Mutating a nanobody against a bacterial ABM domain-containing protein

A tyrosine on a helix is the landmark of this site, touched by both CDR2 and the framework of the starting nanobody. It belongs to the target, a bacterial ABM domain-containing protein. All structures and binding outcomes here are computed, and none is measured.

Target sequence: MPHILEMPCFKIKDGVSEADFLRAHEKFNREFMSKQKGYVSHSLIRNGAKWFDVAVWDSVASKQKAYIDIYKYDGIEEYMSFIDQEGTDDDIPLYTVVTTY

Starting nanobody: QVQLVESGGGLVQAGDSLRVSCAGSGFIFDLPVKGWFRQAPGKEREFVASIIFRVMLNYADSVRGRFTISRDNAESMMYLQMNSLKPEDTAVYYCAAALEYGGRRLKPEKYDYWGQGTQVTVSS

In silico complex, binder last:
Amino acid sequence: MPHILEMPCFKIKDGVSEADFLRAHEKFNREFMSKQKGYVSHSLIRNGAKWFDVAVWDSVASKQKAYIDIYKYDGIEEYMSFIDQEGTDDDIPLYTVVTTY
Amino acid sequence: QVQLVESGGGLVQAGDSLRVSCAGSGFIFDLPVKGWFRQAPGKEREFVASIIFRVMLNYADSVRGRFTISRDNAESMMYLQMNSLKPEDTAVYYCAAALEYGGRRLKPEKYDYWGQGTQVTVSS
């Protein structure tokens, strides 16, 4: 099965320190994302005020399982508190990874 | 077996408030996306509100400021508090849940589980 990639776009809340957000993002990856079965990689990228959270999973099923399990992750409220919900994508496409070199 | 059951619909007058409820199997409240939709006669089912990862709340523009989505995990319940009701809010209200987080306003065809609906009728 080919790997899949998602890259939700968002903004951080006005008045939030970028350094604080980056620490929260690292914590979220360390405590949750990187421990999920089927996790392949997680990259944070930006273009101006837009941030993109690029995650690669080994399958759609692994991604779905991780998002069910995120409900039980104690840190999800803290992490989401940095995110401007109005700046979050309405629709997030899922991409098939055809090749990685 | 996963089920969603709505309740609390009824007939009210314009300006009234009403709270509709959605009871679900325990598994369903672990799903990342929960939402409310409504369908008026002769119309397509439309998005009303959603809650994602228990923290991200989203509303259709037509209900923002009047409706509030909430949940009670201890009781496996989701609610839609509807204030300042208008005749145009008359519809069957459906709760729904999805396995996929695909954005803030997931289209109805992306939802995996649906209730049977509860009628809300707002008279002028």
């Amino acid at each position: 099965m080919p790997h899949i990639l998602e890259m939700p776009c968002f903004k951080i809340k006005d008045g939030v320190s970028e350094a604080d957000f980056l620490r929260a993002h690292e914590k979220f990856n360390r405590e949750f994302m990187s421990k999920q079965k089927g996790y392949v990689s997680h990259s944070l990228i930006r273009n101006g005020a837009k941030w993109f959270d690029v995650a690669v999973w080994d399958s759609v099923a692994s991604k779905q399982k991780a998002y069910i399990d995120i409900y039980k992750y104690d840190g999800i409220e803290e992490y989401m508190s940095f995110i401007d919900q109005e700046g979050t994508d309405d629709d997030i496409p899922l991409y098939t990874v055809v090749t990685t070199y | 077996q996963v089920q969603l059951v709505e309740s609390g619909g009824g007939l009210v007058q314009a300006g009234d408030s009403l709270r509709v409820s959605c009871a679900g199997s325990g598994f369903i409240f672990d799903l990342p996306v929960k939402g409310w939709f409504r369908q008026a006669p002769g119309k397509e089912r439309e998005f009303v509100a959603s809650i994602i990862f228990r923290v991200m709340l989203n509303y259709a523009d037509s209900v923002r400021g009047r409706f509030t989505i909430s949940r009670d995990n201890a009781e496996s319940m989701m609610y839609l508090q509807m204030n300042s009701l208008k005749p145009e809010d008359t519809a069957v209200y459906y709760c729904a849940a999805a396995l996929e987080y695909g954005g803030r306003r997931l289209k109805p065809e992306k939802y995996d589980y649906w209730g049977q609906g509860t009628q809300v009728t707002v008279s002028s």

Numbering is sequential along each chain, not by an antibody scheme, and residues belong to the nanobody unless marked as the target's. At the start, R54, R71 and N73 surround that tyrosine, target Y71, while CDR3 makes backbone hydrogen bonds along target T88 to I92. Each trial is compared with the parent sequence, the best design so far.

Trial 1, G102F, is predicted to be tolerated, with about the same binding. The glycine's backbone hydrogen bond with target I92 gives way to ring contacts with target P8, Y67, T88 and I92. The pose shifts and other contacts are traded, which may offset the added packing. The parent sequence stays.

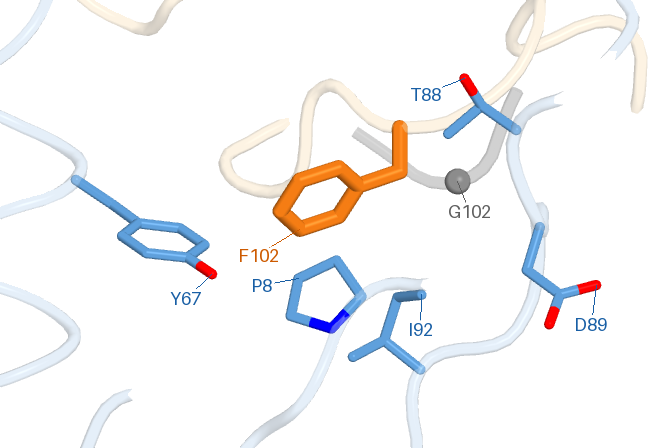
G102F near target P8, Y67 and I92, with the old binder overlaid on the new pose (old side chain gray, new orange, target residues blue). Each close-up shows one of several predicted models, with close polar atoms joined by dashes; the text goes by what most predictions agree on, which may be fewer bonds.

Trial 2 combines Y101F, G102F and K110R and is a better predicted binder. In a shifted pose, residue 101, now without its hydroxyl, keeps target Y67 and trades target I92 for I70 and M80, nonpolar neighbors that suit phenylalanine. F102 rests against target P8 and I92. R110 forms salt bridges with target D90 and D91, where lysine had no steady partner. All three mutations enter the parent sequence.

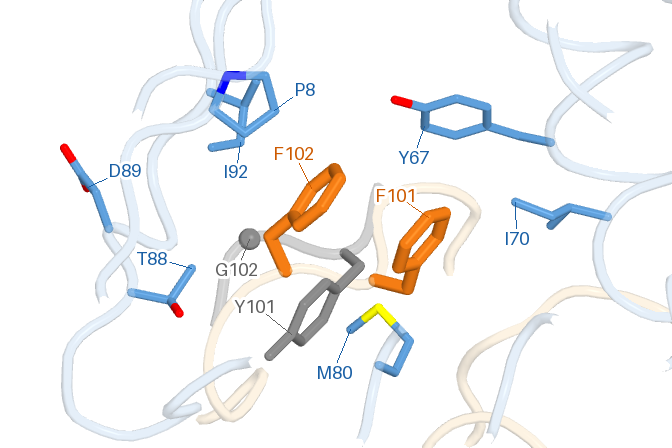
G102F and Y101F near target P8, Y67, I70, M80 and I92, with the old binder overlaid on the new pose.

Trial 3, with F27T, L31M and F102K, is predicted to impair binding. T27 loses the ring's contact with target I68, and residue 31 remains peripheral. K102 replaces packing against target P8 and I92 with a backbone hydrogen bond to the latter. Lost aromatic contact is a plausible cause.

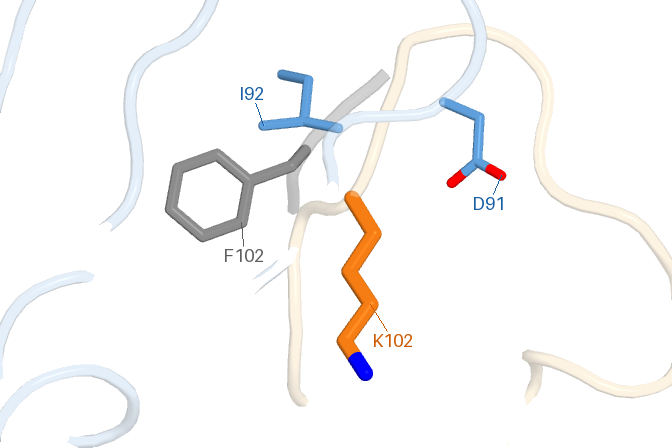
F102K near target D91 and I92, with the old binder overlaid on the new pose.

In trial 4, P32A, F101W and G103A give a poorer predicted binder. Residue 32 stays marginal, W101 additionally reaches target F28, I76 and Y79, and A103 exchanges a backbone bond to target Q85 for contact with target D90 and I92. R54 loses its hold on target Y71, so extra bulk in CDR3 may come at CDR2's expense.

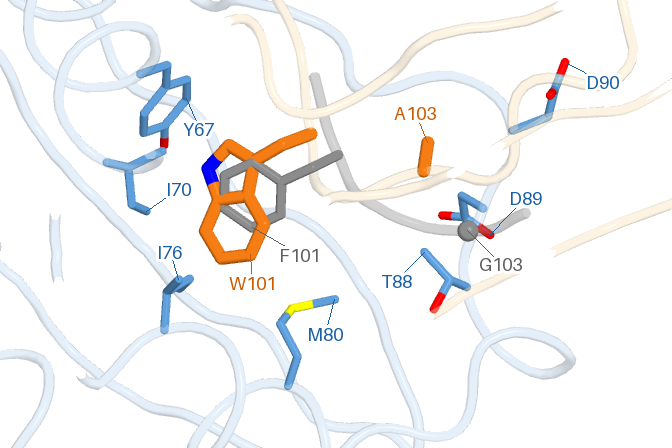
F101W and G103A near target Y67, I70, I76, M80 and D90.

Trial 5 introduces F53A, M56F and E100Y and is predicted to bind more weakly. F53 lay across target I70, Y71, I76, E77 and M80, a surface alanine hardly reaches, which probably contributes. F56 keeps methionine's partners, target M80 and Q85, and Y100 turns a salt bridge with target K63 into a hydrogen bond.

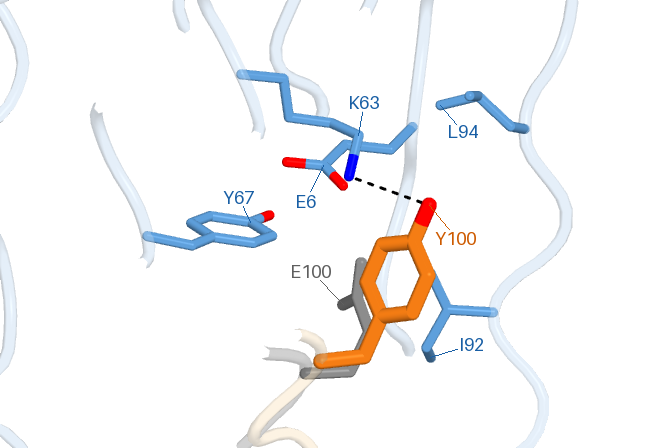
E100Y near target E6, K63 and Y67.

Trial 6, with R54T, F101D and G103S, is predicted to be severely damaging. The variant cannot be placed reliably, so its contacts are unknown. In the parent sequence, R54 engages target Y71 and E77, F101 sits among nonpolar side chains, and the G103 backbone bonds to target Q85. Losing the arginine and putting a charge at 101 are both plausible costs.

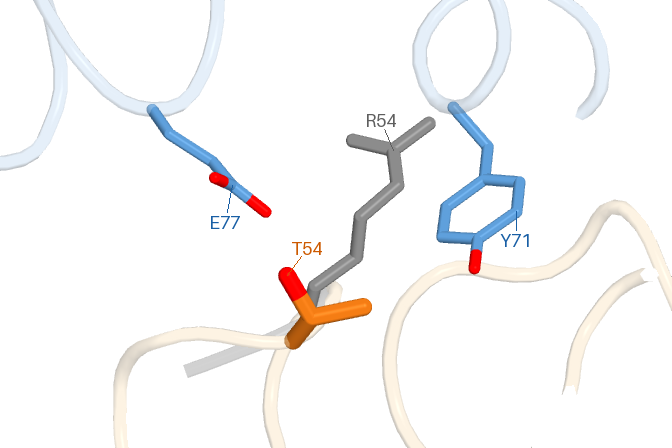
R54T near target Y71 and E77, with the variant overlaid on the earlier design's pose.

R54Y alone, in trial 7, is predicted to destabilize the complex. Tyrosine still touches and hydrogen-bonds to target Y71, but arginine's salt bridge and other contacts with target E77 disappear. The position seems to suit a long cation that can lie along the ring while reaching the acid.

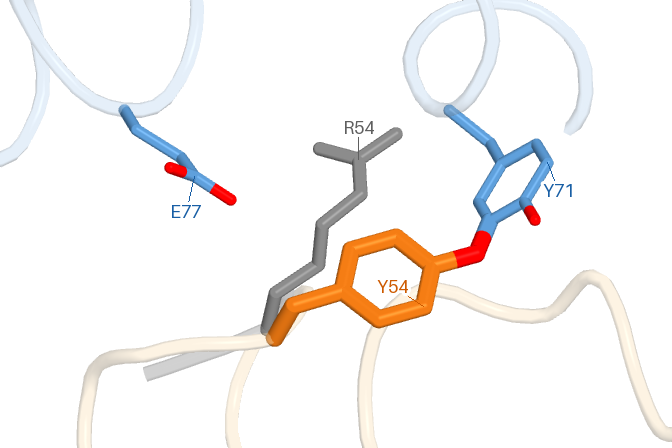
R54Y near target Y71 and E77.

Trial 8 brings F29S, E100Q and R110L and is predicted to bind much more tightly. E100 paired with target K63 but sat close to the like charge of target E6. Neutral Q100 hydrogen-bonds to that acid and touches target I92, plausibly turning repulsion into attraction. L110 gives up arginine's salt bridges but still leans on target D90, and residue 29 has no steady contact in either form. The credit cannot be divided, and all three join the parent sequence.

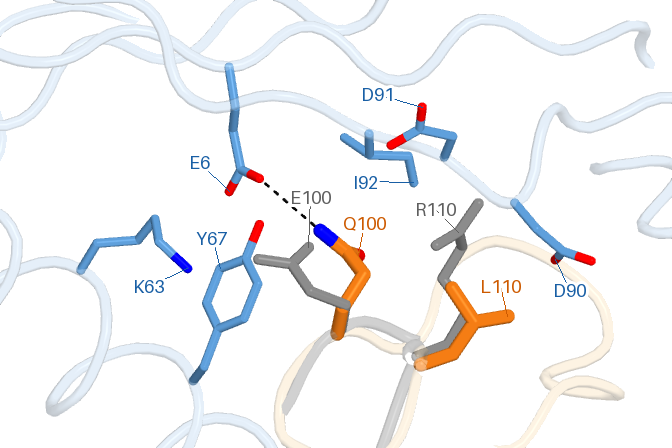
E100Q and R110L near target E6, K63, D90, D91 and I92.

With P32D, F101W and L106Y, trial 9 is a far poorer predicted binder. Residue 32 moves from target Y67 to Y71, and W101 leaves target Y67 while reaching target F28 and Y79. Y106 gains contact with target D90. Both F53 and R54 lose their packing against target Y71, again suggesting that the new contacts disturb CDR2.

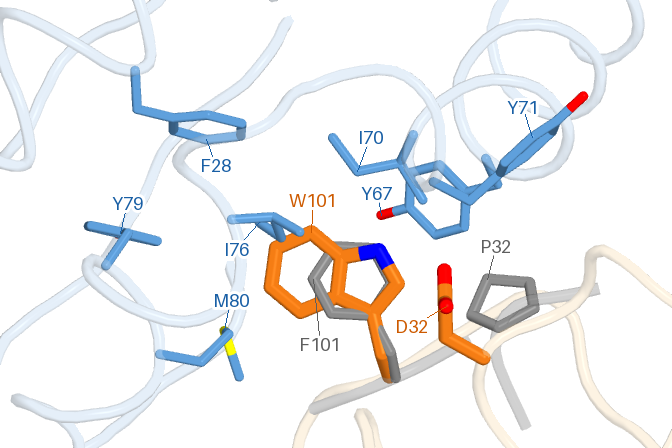
F101W and P32D near target F28, Y67, Y71 and Y79.

Trial 10, V55E, is predicted to be advantageous. Valine and glutamate make the same backbone hydrogen bond to target E77, so the contacts do not explain the gain. E55 is carried into the parent sequence.

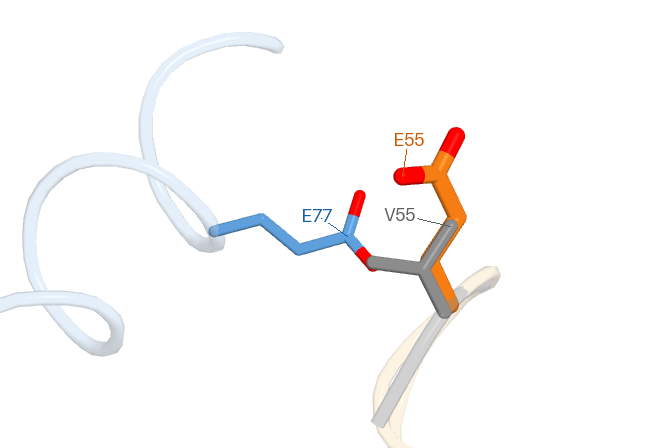
V55E beside target E77.

In trial 11, E55G, F101A and F102Y are predicted to impair binding. G55 keeps the backbone bond to target E77. Y102 retains most of phenylalanine's contacts, including target P8, F10, M80 and I83, and adds hydrogen bonds to target D53 and Y79. A101, however, gives up the packing against target Y67, I70, I76 and M80, a loss that may outweigh those bonds.

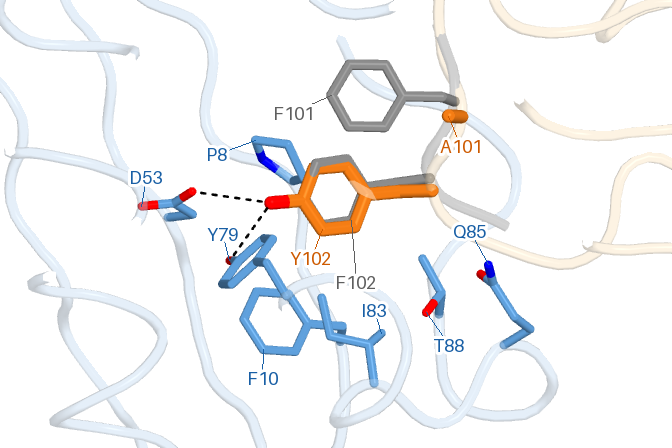
F102Y and F101A near target P8, F10, D53, Y79 and Q85.

Trial 12, carrying L31I, F101P and R104H, is predicted to bind more weakly. I31 settles closer against target I68. P101 gains a backbone bond to target Q85 but keeps only target Y67 of the ring's partners. H104 hydrogen-bonds to target E86 where arginine made a salt bridge. Reduced nonpolar contact and the missing charge pair could both matter.

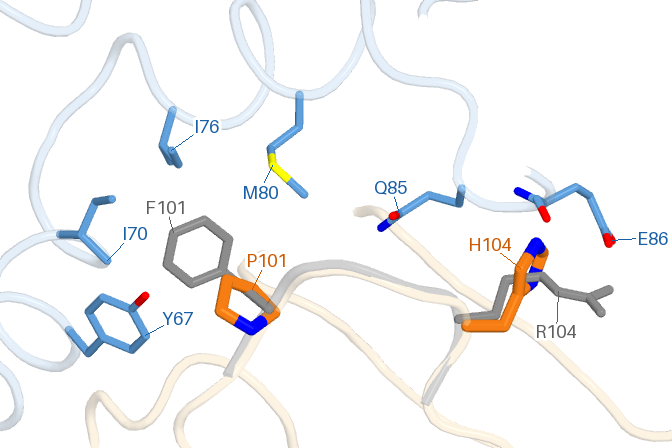
F101P and R104H near target Y67, I70, M80, Q85 and E86.

F53R, L99T and F102L, in trial 13, are predicted to destabilize the complex greatly. R53 forms a salt bridge with target E77 but abandons target I70, Y71 and I76. Residue 99 trades target Q64 for I68, and L102 keeps target P8 and I83 while losing target F10, M80 and T88. The new charge pair apparently cannot replace so much packing.

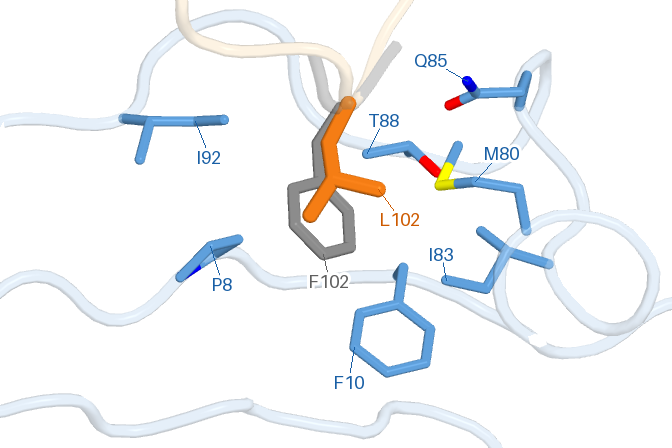
F102L near target P8, F10, M80, I83 and T88.

Trial 14 makes E55V, L99K and Q100V and is predicted to be strongly damaging. V55 reverses an earlier gain and here touches target E77 without the backbone bond. K99 only grazes target Y67, where leucine lay against it and target Q64. V100 contacts target Y67, but its side chain cannot hydrogen-bond to target E6. Any of these may contribute.

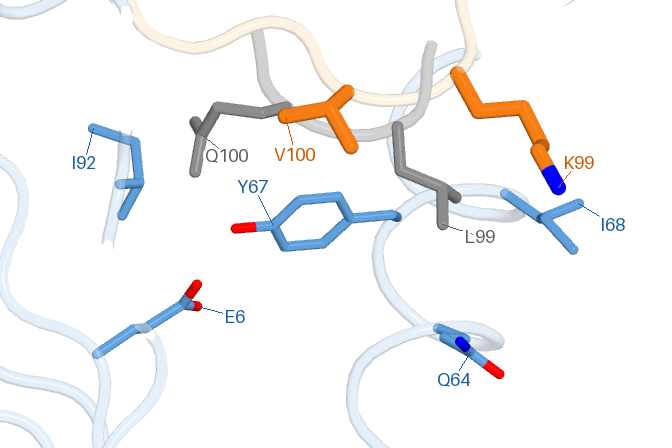
Q100V and L99K near target E6, Q64, Y67 and I92.

Trial 15, with I52M, F102L and R104H, is a poorer predicted binder. Residue 52 stays at the fringe. L102 again misses target F10 and T88, and H104 remains against target Q85 and E86 without the salt bridge. The links from R54 to target E77 and from Q100 to target E6 also suffer, so the cost may be spread across the interface.

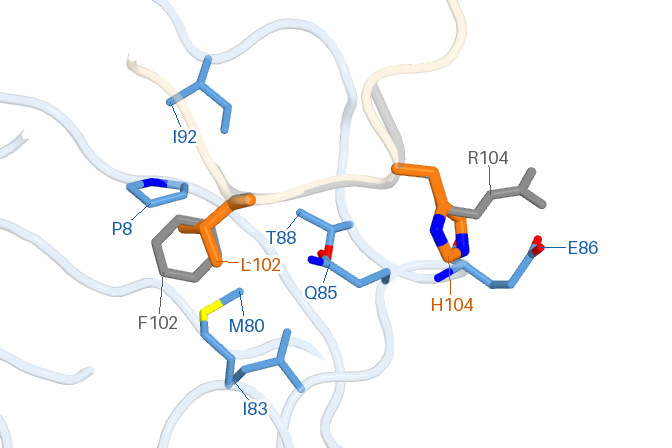
F102L and R104H near target P8, M80, I83, Q85 and E86.

In trial 16, L31W, L99W and G103N are predicted to impair binding sharply. W31 remains peripheral, and W99 adds target I68 to leucine's contacts. N103 bonds to the backbone of target D89 and D90 in place of glycine's bond to target Q85. The R54 salt bridge with target E77 is lost, suggesting that the larger residues unsettle the fit.

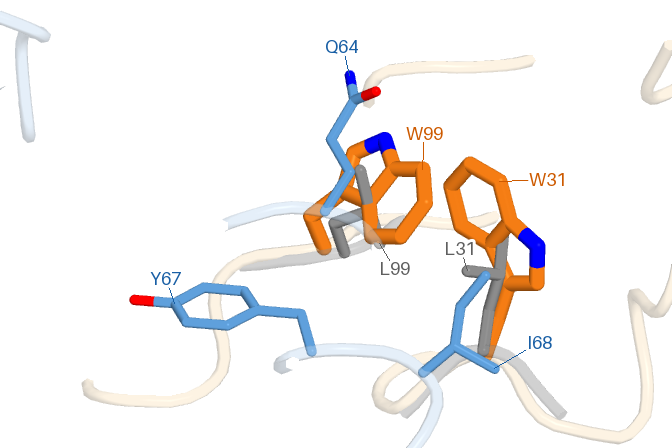
L99W and L31W near target Q64, Y67 and I68.

Trial 17, F53W alone, is predicted to bind far more weakly. Tryptophan keeps target Y71, I76 and E77 but loses target I70, and neighboring R54 loses its packing and hydrogen bond with target Y71. The larger ring seems to fit poorly and to displace its neighbor.

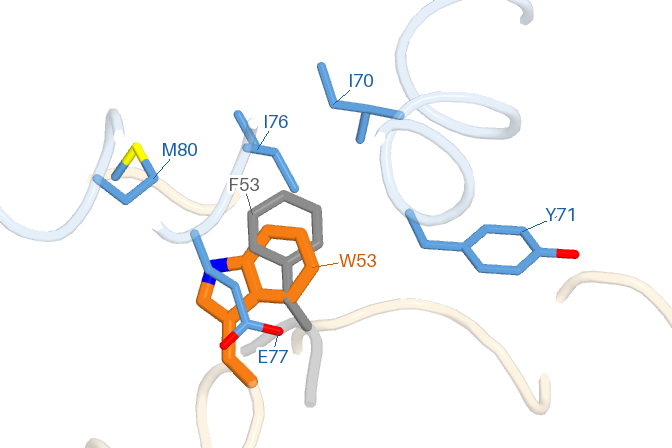
F53W near target I70, Y71, I76 and E77.

F101V alone, in trial 18, is predicted to be highly damaging. Valine makes a backbone bond to target Q85 but none of the ring's contacts with target Y67, I70, I76 and M80. Being nonpolar appears insufficient here without the reach to span these helical residues.

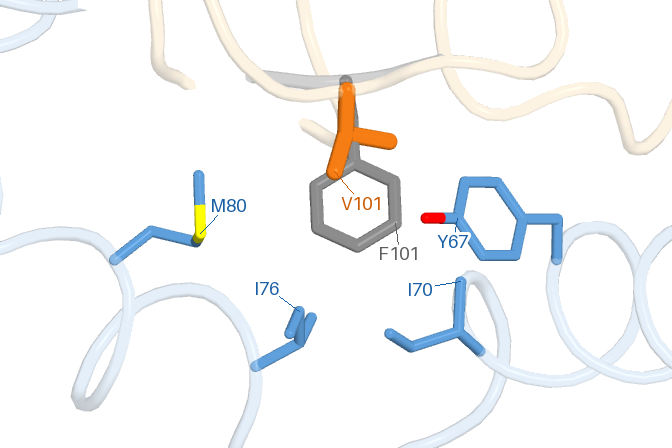
F101V near target Y67, I70, I76 and M80.

The best design is that of trial 10, a far better predicted binder than the start, with a confidently modelled interface. It carries F29S, V55E, E100Q, Y101F, G102F and K110L.

Final nanobody: QVQLVESGGGLVQAGDSLRVSCAGSGFISDLPVKGWFRQAPGKEREFVASIIFREMLNYADSVRGRFTISRDNAESMMYLQMNSLKPEDTAVYYCAAALQFFGRRLKPELYDYWGQGTQVTVSS

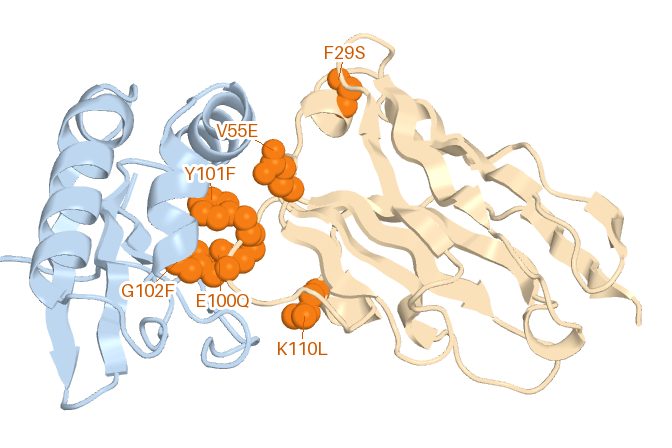
The final complex, with the target pale blue, the binder pale orange and side chains that differ from the start as orange spheres.

Against this target, the predictions favor phenylalanine at 53 and 101, facing the nonpolar helical surface around target I70 and I76. Size appears to matter: tryptophan at 53 and valine at 101 are each strongly disfavored alone, and every other replacement of either phenylalanine occurs in a poorer predicted binder. Phenylalanine also suits 102, against target P8, F10, M80 and I83, although it brings no predicted gain alone in the starting design.

Around this core, the predictions favor arginine at 54, spanning target Y71 and E77, and glutamate over valine at 55 for reasons the contacts do not show. Combined mutations give less certain support to a neutral hydrogen-bonding glutamine at 100 beside target E6, leucine at 99, glycine at 103, and arginine at 104 facing target E86. The predictions argue against charges in the aromatic core, against shrinking its rings, and against bulk that gains contacts while pulling CDR2 away from target Y71 and E77.